Biochemist: What are we binding, and where? I have the two starting sequences here.
Target: MSNDNRLALGDAFPAAFKAQAAQTQALWKRAEEIGVGRDLIELVFVRCSQINGCAFCLDVHVREGLKAGLSTQKLSVTAAWREAGDVYSEQEHAALALAEIACAPARVPFTMEEQAHAREVLGDDAAALLSWAAICINGWNRMHALSATPVGG
Starting binder: MSEGRKEYLLVNYTPFADPEELVDIFFYAVEKINEIKDPKDENLEFYLEKLIEAYEVIMEEKDEVIEVLGEEELQEVEDAYEEIMDKYYN

A model of the two together, with the target as the first chain:
Amino acid sequence: MSNDNRLALGDAFPAAFKAQAAQTQALWKRAEEIGVGRDLIELVFVRCSQINGCAFCLDVHVREGLKAGLSTQKLSVTAAWREAGDVYSEQEHAALALAEIACAPARVPFTMEEQAHAREVLGDDAAALLSWAAICINGWNRMHALSATPVGG
Amino acid sequence: MSEGRKEYLLVNYTPFADPEELVDIFFYAVEKINEIKDPKDENLEFYLEKLIEAYEVIMEEKDEVIEVLGEEELQEVEDAYEEIMDKYYN
Repeated sequence: MSNDNRLALGDAFPAAFKAQAAQTQALWKRAEEIGVGRDLIELVFVRCSQINGCAFCLDVHVREGLKAGLSTQKLSVTAAWREAGDVYSEQEHAALALAEIACAPARVPFTMEEQAHAREVLGDDAAALLSWAAICINGWNRMHALSATPVGG
Repeated sequence: MSEGRKEYLLVNYTPFADPEELVDIFFYAVEKINEIKDPKDENLEFYLEKLIEAYEVIMEEKDEVIEVLGEEELQEVEDAYEEIMDKYYN
């Protein structure tokens, strides 16, 4: 049974919820324009959701990642991606690095060298898009975690 | 599907939803619209927009929807859509 006493932040502030949804729609439109695949974006969504501890978002994005073509192997080892070697392509490594950068706490700052490497591998447009994917999902991660959104149906 | 997942897919993934998900989120939008009693509720226009988007995708993929769910399910979608459109756009 769901927790009916939870503070559902989307219901509490509909305009903010709509703005966050619109940001995601802009992300999808831009991804199509520049040719960034759903699989790379879902990989970022999964990793950020792990880092931010949003079980609802993690469940959704593992499912959407599978539909987008990510293998179960890639989805199963994302929390340890730095140790996974050639399971991930260079582009996937760069996307995961950008996810880490976007989620880094102030006390453990990211390095500009890591960002520069990701930009070299992906190109600036794709690196910016994947950084924005991480920004978008951080919002959804926070909203659903704070709302205690139930994981499954 | 949970209500949370239906909401999330409706607002973020409608163009990518498979036929079962697509019909589920369509009827979720119908349900949300029907729950709104205040015509000035900010969510009414929002869910109407999402309903229209979901319907357009369903109609673009209607052969697949029929194959997976059957003609009766598509007719239910069409009937519900027509009723909502008549109520709010006439």

Structural biologist: The target is a carboxymuconolactone decarboxylase-like domain protein from Actinomycetes, and the binder is a 90-residue helical miniprotein. Everything I describe, poses and outcomes alike, is a structure model's prediction that no experiment has tested. The site is mostly helical, with aromatic target residues such as Phe17, Trp28, Phe56 and Trp140 set among charged ones such as Lys18, Arg63, Glu64 and Lys67. Binder helix 1 lies along much of it, while helix 3 reaches target Pro14, Phe17 and Lys18.

Biochemist: The first trial puts aspartate in place of Gly4, at the start of helix 1. That glycine only grazes target Phe56 and Thr149. Is the variant predicted to lose affinity for the target?

Structural biologist: No, it is predicted to gain affinity, so Asp4 joins the template. It forms a salt bridge with target Arg6 and rests against Phe56 and Thr149. The likely reason is charge: an acid now faces a base where there was no side chain.

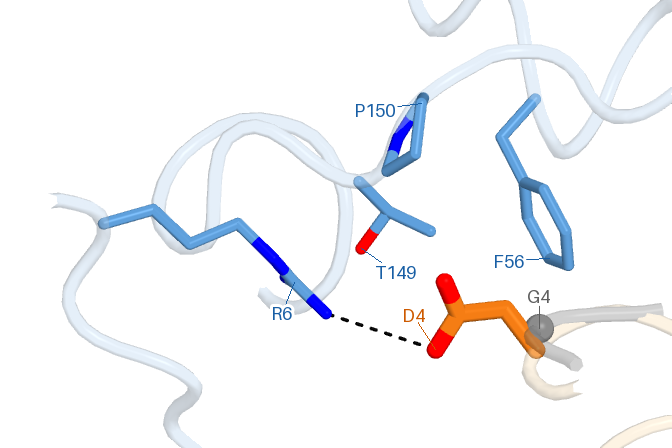
Close-up of aspartate in place of Gly4, with the old side chain in gray, the new one in orange and target residues Arg6, Phe56, Thr149 and Pro150 in blue. Each close-up shows one of several predicted models, with close polar atoms joined by dashes; the discussion ignores those that don't recur across predictions.

Biochemist: Next, lysine in place of Glu7 on helix 1, where the glutamate lies against target Phe17. I was wondering whether this mutation makes a weaker binder.

Structural biologist: Yes, a weaker one by prediction, and the template keeps Glu7. Lys7 does pair with target Asp11 and still touches Phe17. But binder Asn12 loses its hydrogen bond to Thr24, and Tyr13 loses its contacts with Glu42. Perhaps the new charge pair doesn't repay those losses.

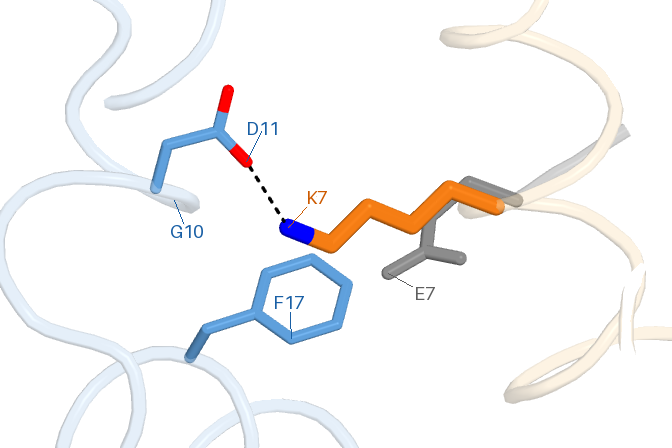
Close-up of lysine in place of Glu7, with target residues Gly10, Asp11 and Phe17.

Biochemist: Lysine in place of Glu45, on helix 3, reverses a charge that has no steady contact with the target. Is it expected to be better, worse or the same as the template?

Structural biologist: About the same, so the change isn't carried forward. Lys45 has no steady contact either, which fits the flat result.

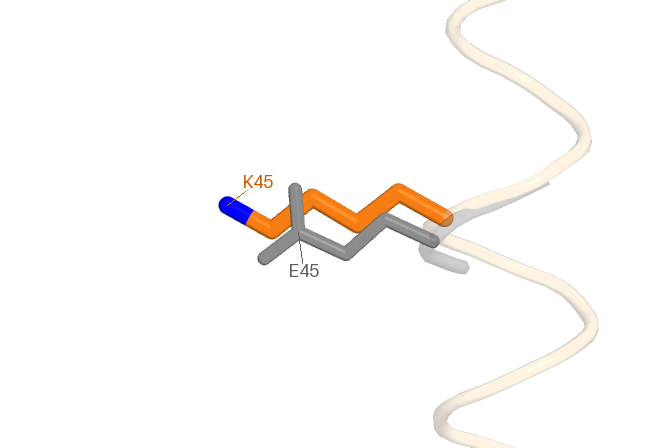
Close-up of lysine in place of Glu45, with no target residue close enough to be drawn.

Biochemist: Now three mutations together: valine in place of Ala17, arginine in place of Glu42 and tyrosine in place of Phe46. Ala17, in the loop between helices 1 and 2, just brushes target Lys67. On helix 3, Glu42's backbone hydrogen-bonds to Lys18, and Phe46 lies against Lys18. Does the set cost us anything in predicted binding?

Structural biologist: Yes, a great deal, and the template stands. The model no longer settles on a reliable pose, so there are no new contacts to interpret, and the blame can't be divided among the three.

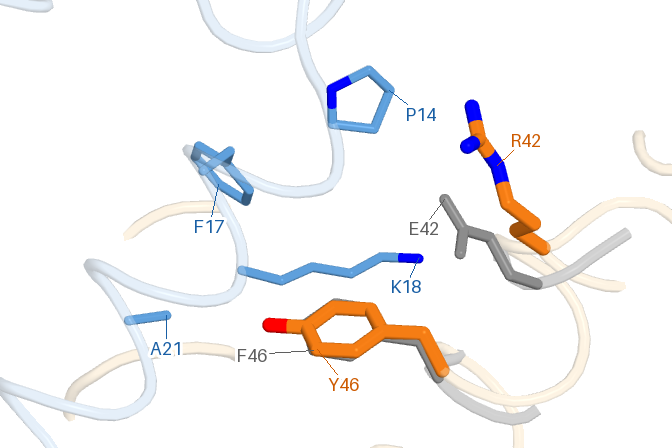
Close-up of tyrosine in place of Phe46 and arginine in place of Glu42, with target residues Pro14, Phe17, Lys18 and Ala21.

Biochemist: Take the loop alone, then: glycine in place of Ala17, which has that slight contact with Lys67. Does the variant lose affinity in the prediction?

Structural biologist: Yes, affinity is predicted to fall, and Ala17 stays. Gly17 has no steady contact with the target. The lost contact was small, so glycine's added flexibility in the loop may matter more.

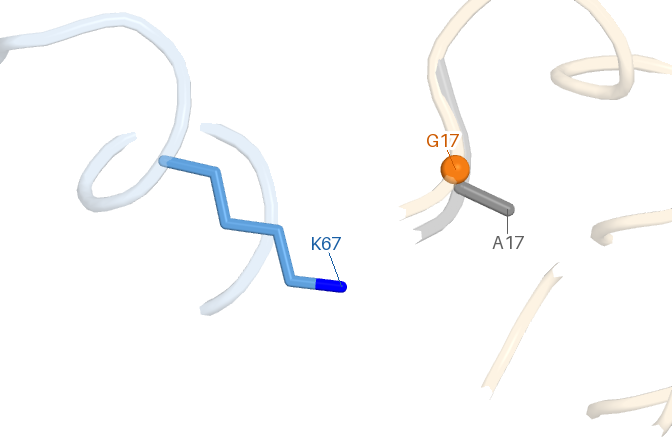
Close-up of glycine in place of Ala17, with target residue Lys67.

Biochemist: And tyrosine in place of Phe46 by itself, at the spot against Lys18? Might this make a weaker binder?

Structural biologist: Much weaker, by prediction, so Phe46 stays. Tyr46 still touches Lys18, but the whole pose shifts: binder Val11 leaves Phe17 for Thr24, and Asn12 gives up Thr24. The added hydroxyl may sit poorly in a spot that suited a purely nonpolar ring. This change alone could account for much of the triple variant's drop, though the other two aren't cleared.

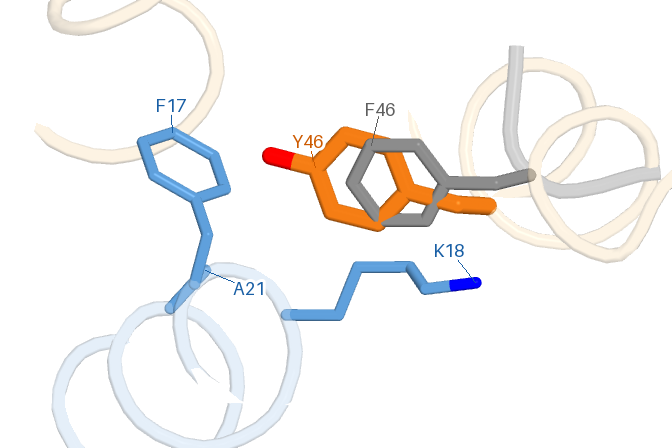
Close-up of tyrosine in place of Phe46, with target residues Phe17, Lys18 and Ala21.

Biochemist: Another set, all on helix 1: glutamine in place of Glu7, tyrosine in place of Leu9 and alanine in place of Phe16. Glu7 touches Phe17, Leu9 skims Val60 and Glu64, and Phe16 lies against Trp28 and Arg38. Better, worse or the same as the template?

Structural biologist: Worse, by prediction, and none of the three is kept. Gln7 still meets Phe17, and Tyr9 gains firmer contact with Val60 and Glu64, including a hydrogen bond to Glu64. Ala16, however, only grazes Arg38 and loses Trp28. Giving up that aromatic surface is a plausible cause, but the set doesn't isolate it.

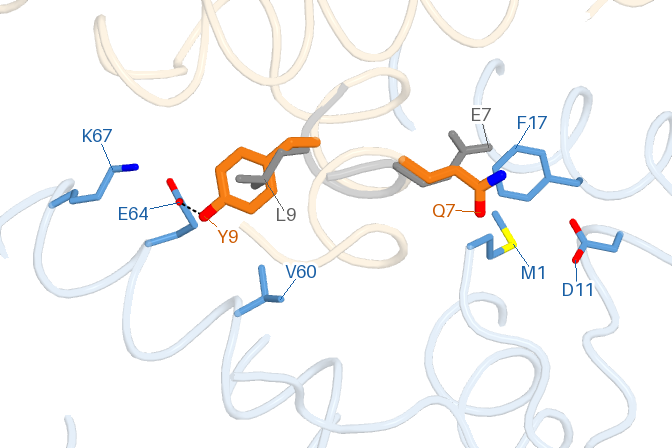
Close-up of tyrosine in place of Leu9 and glutamine in place of Glu7, with target residues Met1, Asp11, Phe17, Val60, Glu64 and Lys67.

Biochemist: Back to helix 3, with histidine in place of Phe46, the ring against Lys18. Does that cost us predicted binding?

Structural biologist: Yes, binding is predicted to weaken, and phenylalanine remains. His46 keeps the Lys18 contact, but Asn12 loses its hydrogen bond to Thr24. As with tyrosine, a more polar ring seems to suit this spot less well.

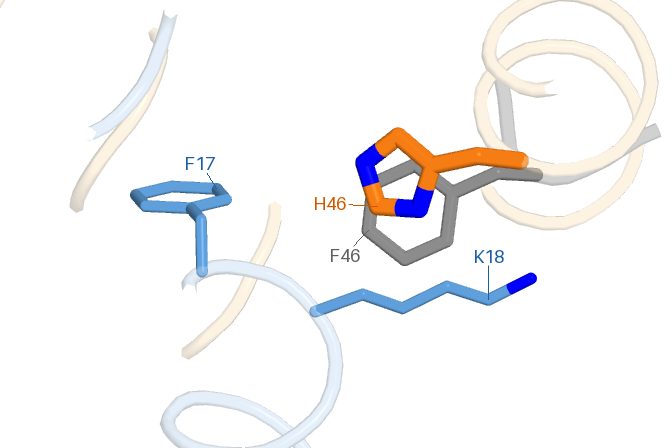
Close-up of histidine in place of Phe46, with target residues Phe17 and Lys18.

Biochemist: Phenylalanine in place of Tyr28, on helix 2, where the tyrosine has no steady target contact. Does the variant lose affinity, as modelled?

Structural biologist: No, it is predicted to gain affinity, and Phe28 joins Asp4 in the template. Phe28 doesn't touch the target steadily either, so the contacts don't explain the gain.

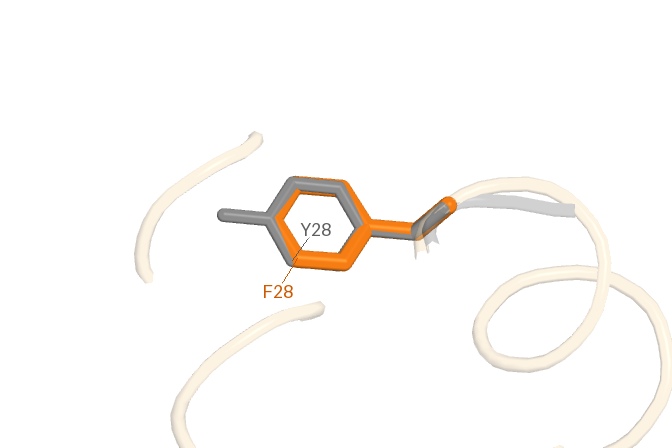
Close-up of phenylalanine in place of Tyr28, with no target residue close enough to be drawn.

Biochemist: Valine in place of Arg5 on helix 1. The arginine lies along Val60 and Arg63, although its charge matches Arg63's. Would you expect a weaker binder?

Structural biologist: Far weaker, according to the prediction, and Arg5 stays. No dependable pose remains. Valine removes the like charge, but it is also much shorter and can't cover the same surface, which is probably the larger effect.

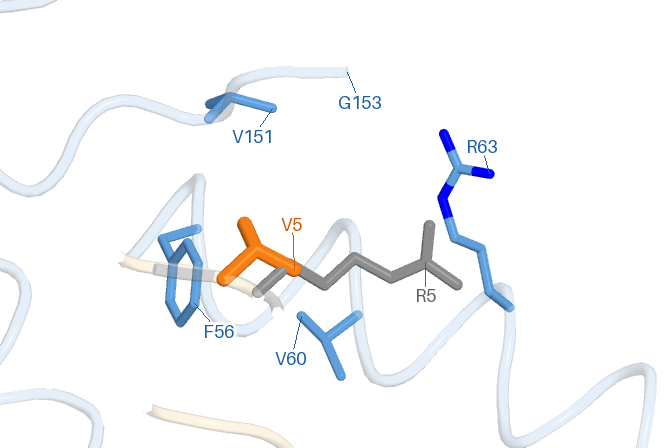
Close-up of valine in place of Arg5, laid onto the earlier design's pose, with target residues Phe56, Val60, Arg63, Val151 and Gly153.

Biochemist: Tyrosine in place of Phe16, the helix 1 ring against Trp28 and Arg38. Is it predicted better, worse or the same as the template?

Structural biologist: Worse, so Phe16 stays. Tyr16 touches the same two residues, so the listed contacts don't explain the drop. The extra polar hydroxyl may be unwelcome there.

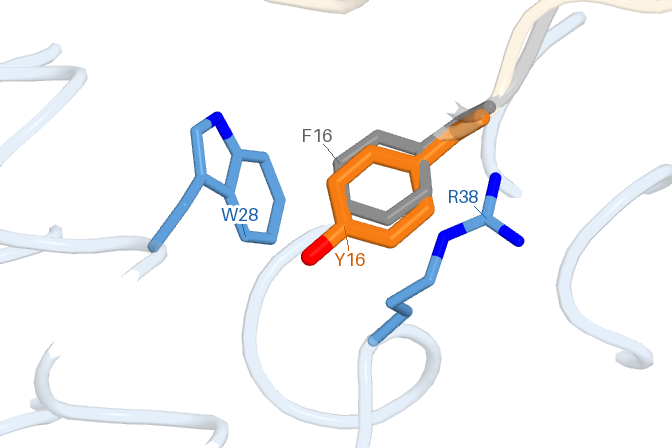
Close-up of tyrosine in place of Phe16, with target residues Trp28 and Arg38.

Biochemist: Three at once again: glutamine in place of Met1, phenylalanine in place of Arg5 and proline in place of Glu21. Met1 brushes Gly153, Arg5 covers Val60 and Arg63, and Glu21, on helix 2, forms a salt bridge with Lys67 despite having Glu64 nearby. Is there a predicted cost?

Structural biologist: A large one, and nothing is carried forward. The pose is unreliable, so no new contacts can be read. Proline tends to disrupt helices and can't pair with Lys67, which may contribute, but so may the loss of Arg5.

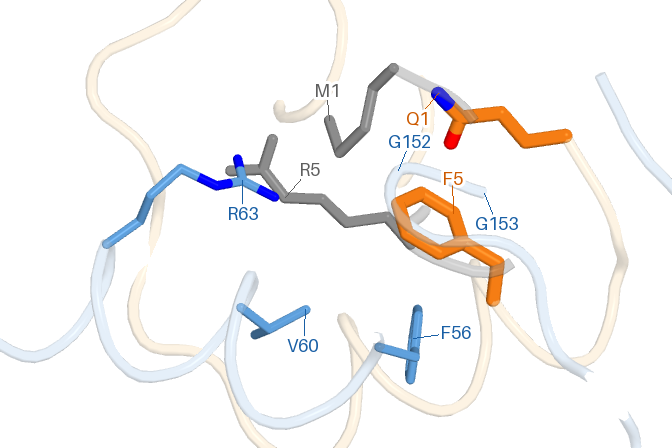
Close-up of phenylalanine in place of Arg5 and glutamine in place of Met1, with target residues Phe56, Val60, Arg63, Gly152 and Gly153.

Biochemist: Next, serine in place of Asp4, tyrosine in place of Arg5 and arginine in place of Glu21. These replace the Asp4 salt bridge with Arg6, the Arg5 contacts with Val60 and Arg63, and the Glu21 salt bridge with Lys67. Does this variant lose predicted affinity?

Structural biologist: Yes, by a wide margin, and the template is unchanged. Ser4 keeps only Phe56. Tyr5 touches Val60 and hydrogen-bonds to Glu64, while Arg21 pairs with Glu64 but crowds Lys67 with like charge. Lost charge pairing is a reasonable suspect, though the three effects can't be separated.

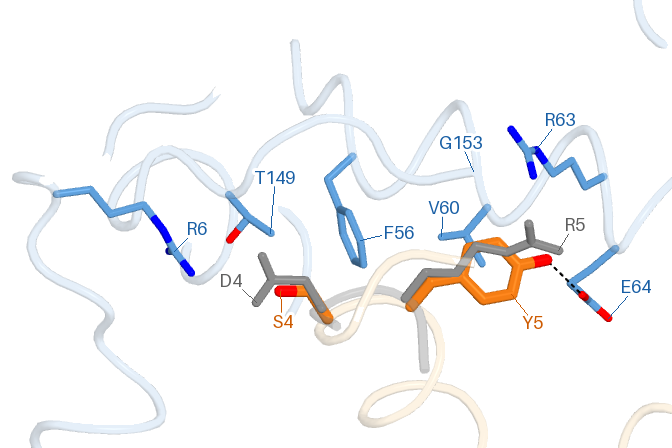
Close-up of tyrosine in place of Arg5 and serine in place of Asp4, with target residues Arg6, Phe56, Val60, Arg63, Glu64, Thr149 and Gly153.

Biochemist: Glutamate in place of Ala17, in the loop near Lys67. I was wondering if this, too, would be a weaker binder, or whether the opposite charge helps.

Structural biologist: It is predicted to be far weaker, and Ala17 stays. Glu17 makes no steady contact, so no salt bridge with Lys67 appears. Meanwhile Tyr13 loses Trp28 and Glu42. A larger, charged side chain may simply not suit this loop.

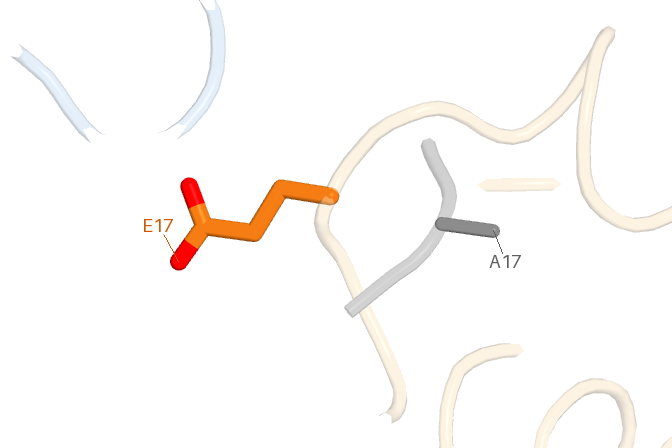
Close-up of glutamate in place of Ala17, with the old binder laid onto the new pose and no target residue close enough to be drawn.

Biochemist: Tyrosine in place of Glu7, which lies against Phe17. Better, worse or the same, as predicted?

Structural biologist: Worse, so Glu7 remains. Tyr7 still touches Phe17, but Arg5 loses Val60, and Asn12 and Asn43 lose hydrogen bonds to Thr24 and Lys18. The bulkier ring may disturb its surroundings without adding a contact of its own.

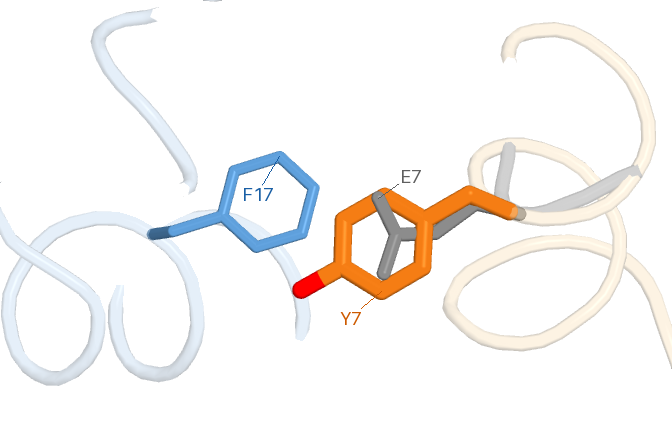
Close-up of tyrosine in place of Glu7, with target residue Phe17.

Biochemist: Phenylalanine in place of Tyr8. That helix 1 tyrosine touches Phe56, Val60, His61, Trp140 and His144, and hydrogen-bonds to His61. Does losing its hydroxyl cost predicted binding?

Structural biologist: Yes, binding is predicted to weaken, and Tyr8 stays. Phe8 keeps Phe56, Val60 and His61 but loses the hydrogen bond, along with Trp140 and His144. The missing polar group is the likely cause.

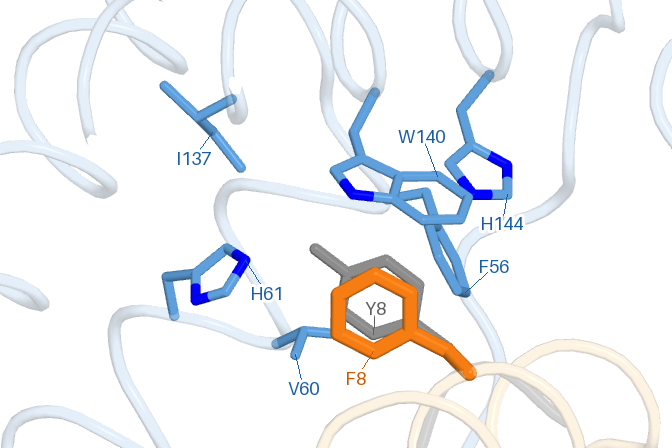
Close-up of phenylalanine in place of Tyr8, with target residues Phe56, Val60, His61, Ile137, Trp140 and His144.

Biochemist: Now lysine in place of Glu7 returns, with alanine in place of Val11 and alanine in place of Val23. Glu7 touches Phe17. Val11 touches Phe17 and Ala21, and its backbone hydrogen-bonds to Gln25. Val23, on helix 2, has no steady contact. Does the variant lose affinity in the model?

Structural biologist: No, affinity is predicted to rise, and all three mutations enter the template. Lys7 pairs with Asp11 and touches Phe17. Ala11 keeps Phe17 but loses Ala21 and the Gln25 hydrogen bond. On helix 3, Glu45 and Glu49 now form salt bridges with Lys18. Those added charge pairs may explain the gain. Lys7 alone ranked worse on an earlier template, so it can't simply take the credit, and neither alanine was tried alone.

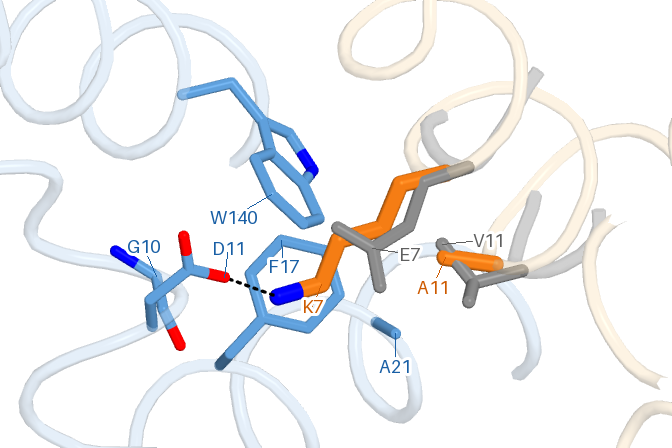
Close-up of alanine in place of Val11 and lysine in place of Glu7, with target residues Gly10, Asp11, Phe17, Ala21 and Trp140.

Biochemist: So which design finishes as the best?

Structural biologist: This last one, carrying Asp4, Lys7, Ala11, Ala23 and Phe28. It is predicted to be far better than the start, with a confidently modelled interface.
Final binder: MSEDRKKYLLANYTPFADPEELADIFFFAVEKINEIKDPKDENLEFYLEKLIEAYEVIMEEKDEVIEVLGEEELQEVEDAYEEIMDKYYN

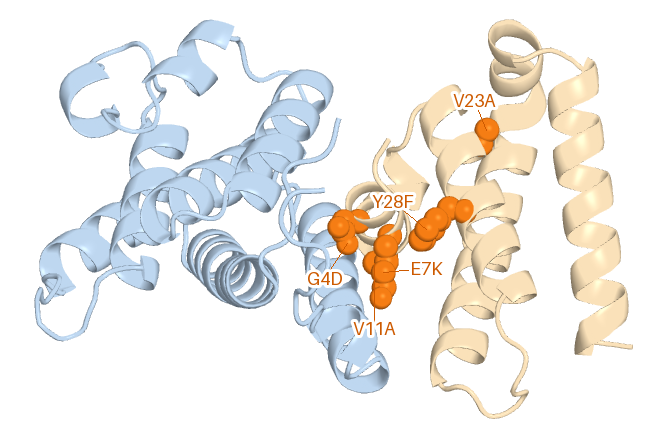
The whole final complex, with the target in pale blue, the binder in pale orange and the side chains that differ from the start as orange spheres.

Biochemist: What does this target want from a binder, then?

Structural biologist: The predictions favor a helix 1 that combines aromatic rings with well-placed charge. Position 4 favors an acid facing target Arg6. Position 5 favors a long arginine over Val60 and Arg63; valine alone fares far worse, and phenylalanine and tyrosine appear only in losing sets. Position 8 wants tyrosine, ring and hydroxyl both, while position 16 prefers phenylalanine to tyrosine against Trp28 and Arg38.

Biochemist: And beyond helix 1?

Structural biologist: Position 46 favors phenylalanine near Phe17 and Lys18, and the more polar rings of tyrosine and histidine both cost binding. Loop position 17 favors small alanine: glycine and glutamate are each worse. Acids at 45 and 49 can pair with Lys18 in the final model, although lysine at 45 made little difference earlier. Glu21 facing Lys67 looks worth keeping, but its replacements were tried only in sets.

Biochemist: What stays uncertain, and what should be avoided?

Structural biologist: Lysine at 7 is favored only alongside the two alanines, and the gain from Phe28 has no contact to explain it. What the predictions advise against is adding polarity to the ring at 16 or 46, shortening Arg5, or enlarging or loosening position 17. They also warn that one new salt bridge may not make up for contacts lost elsewhere.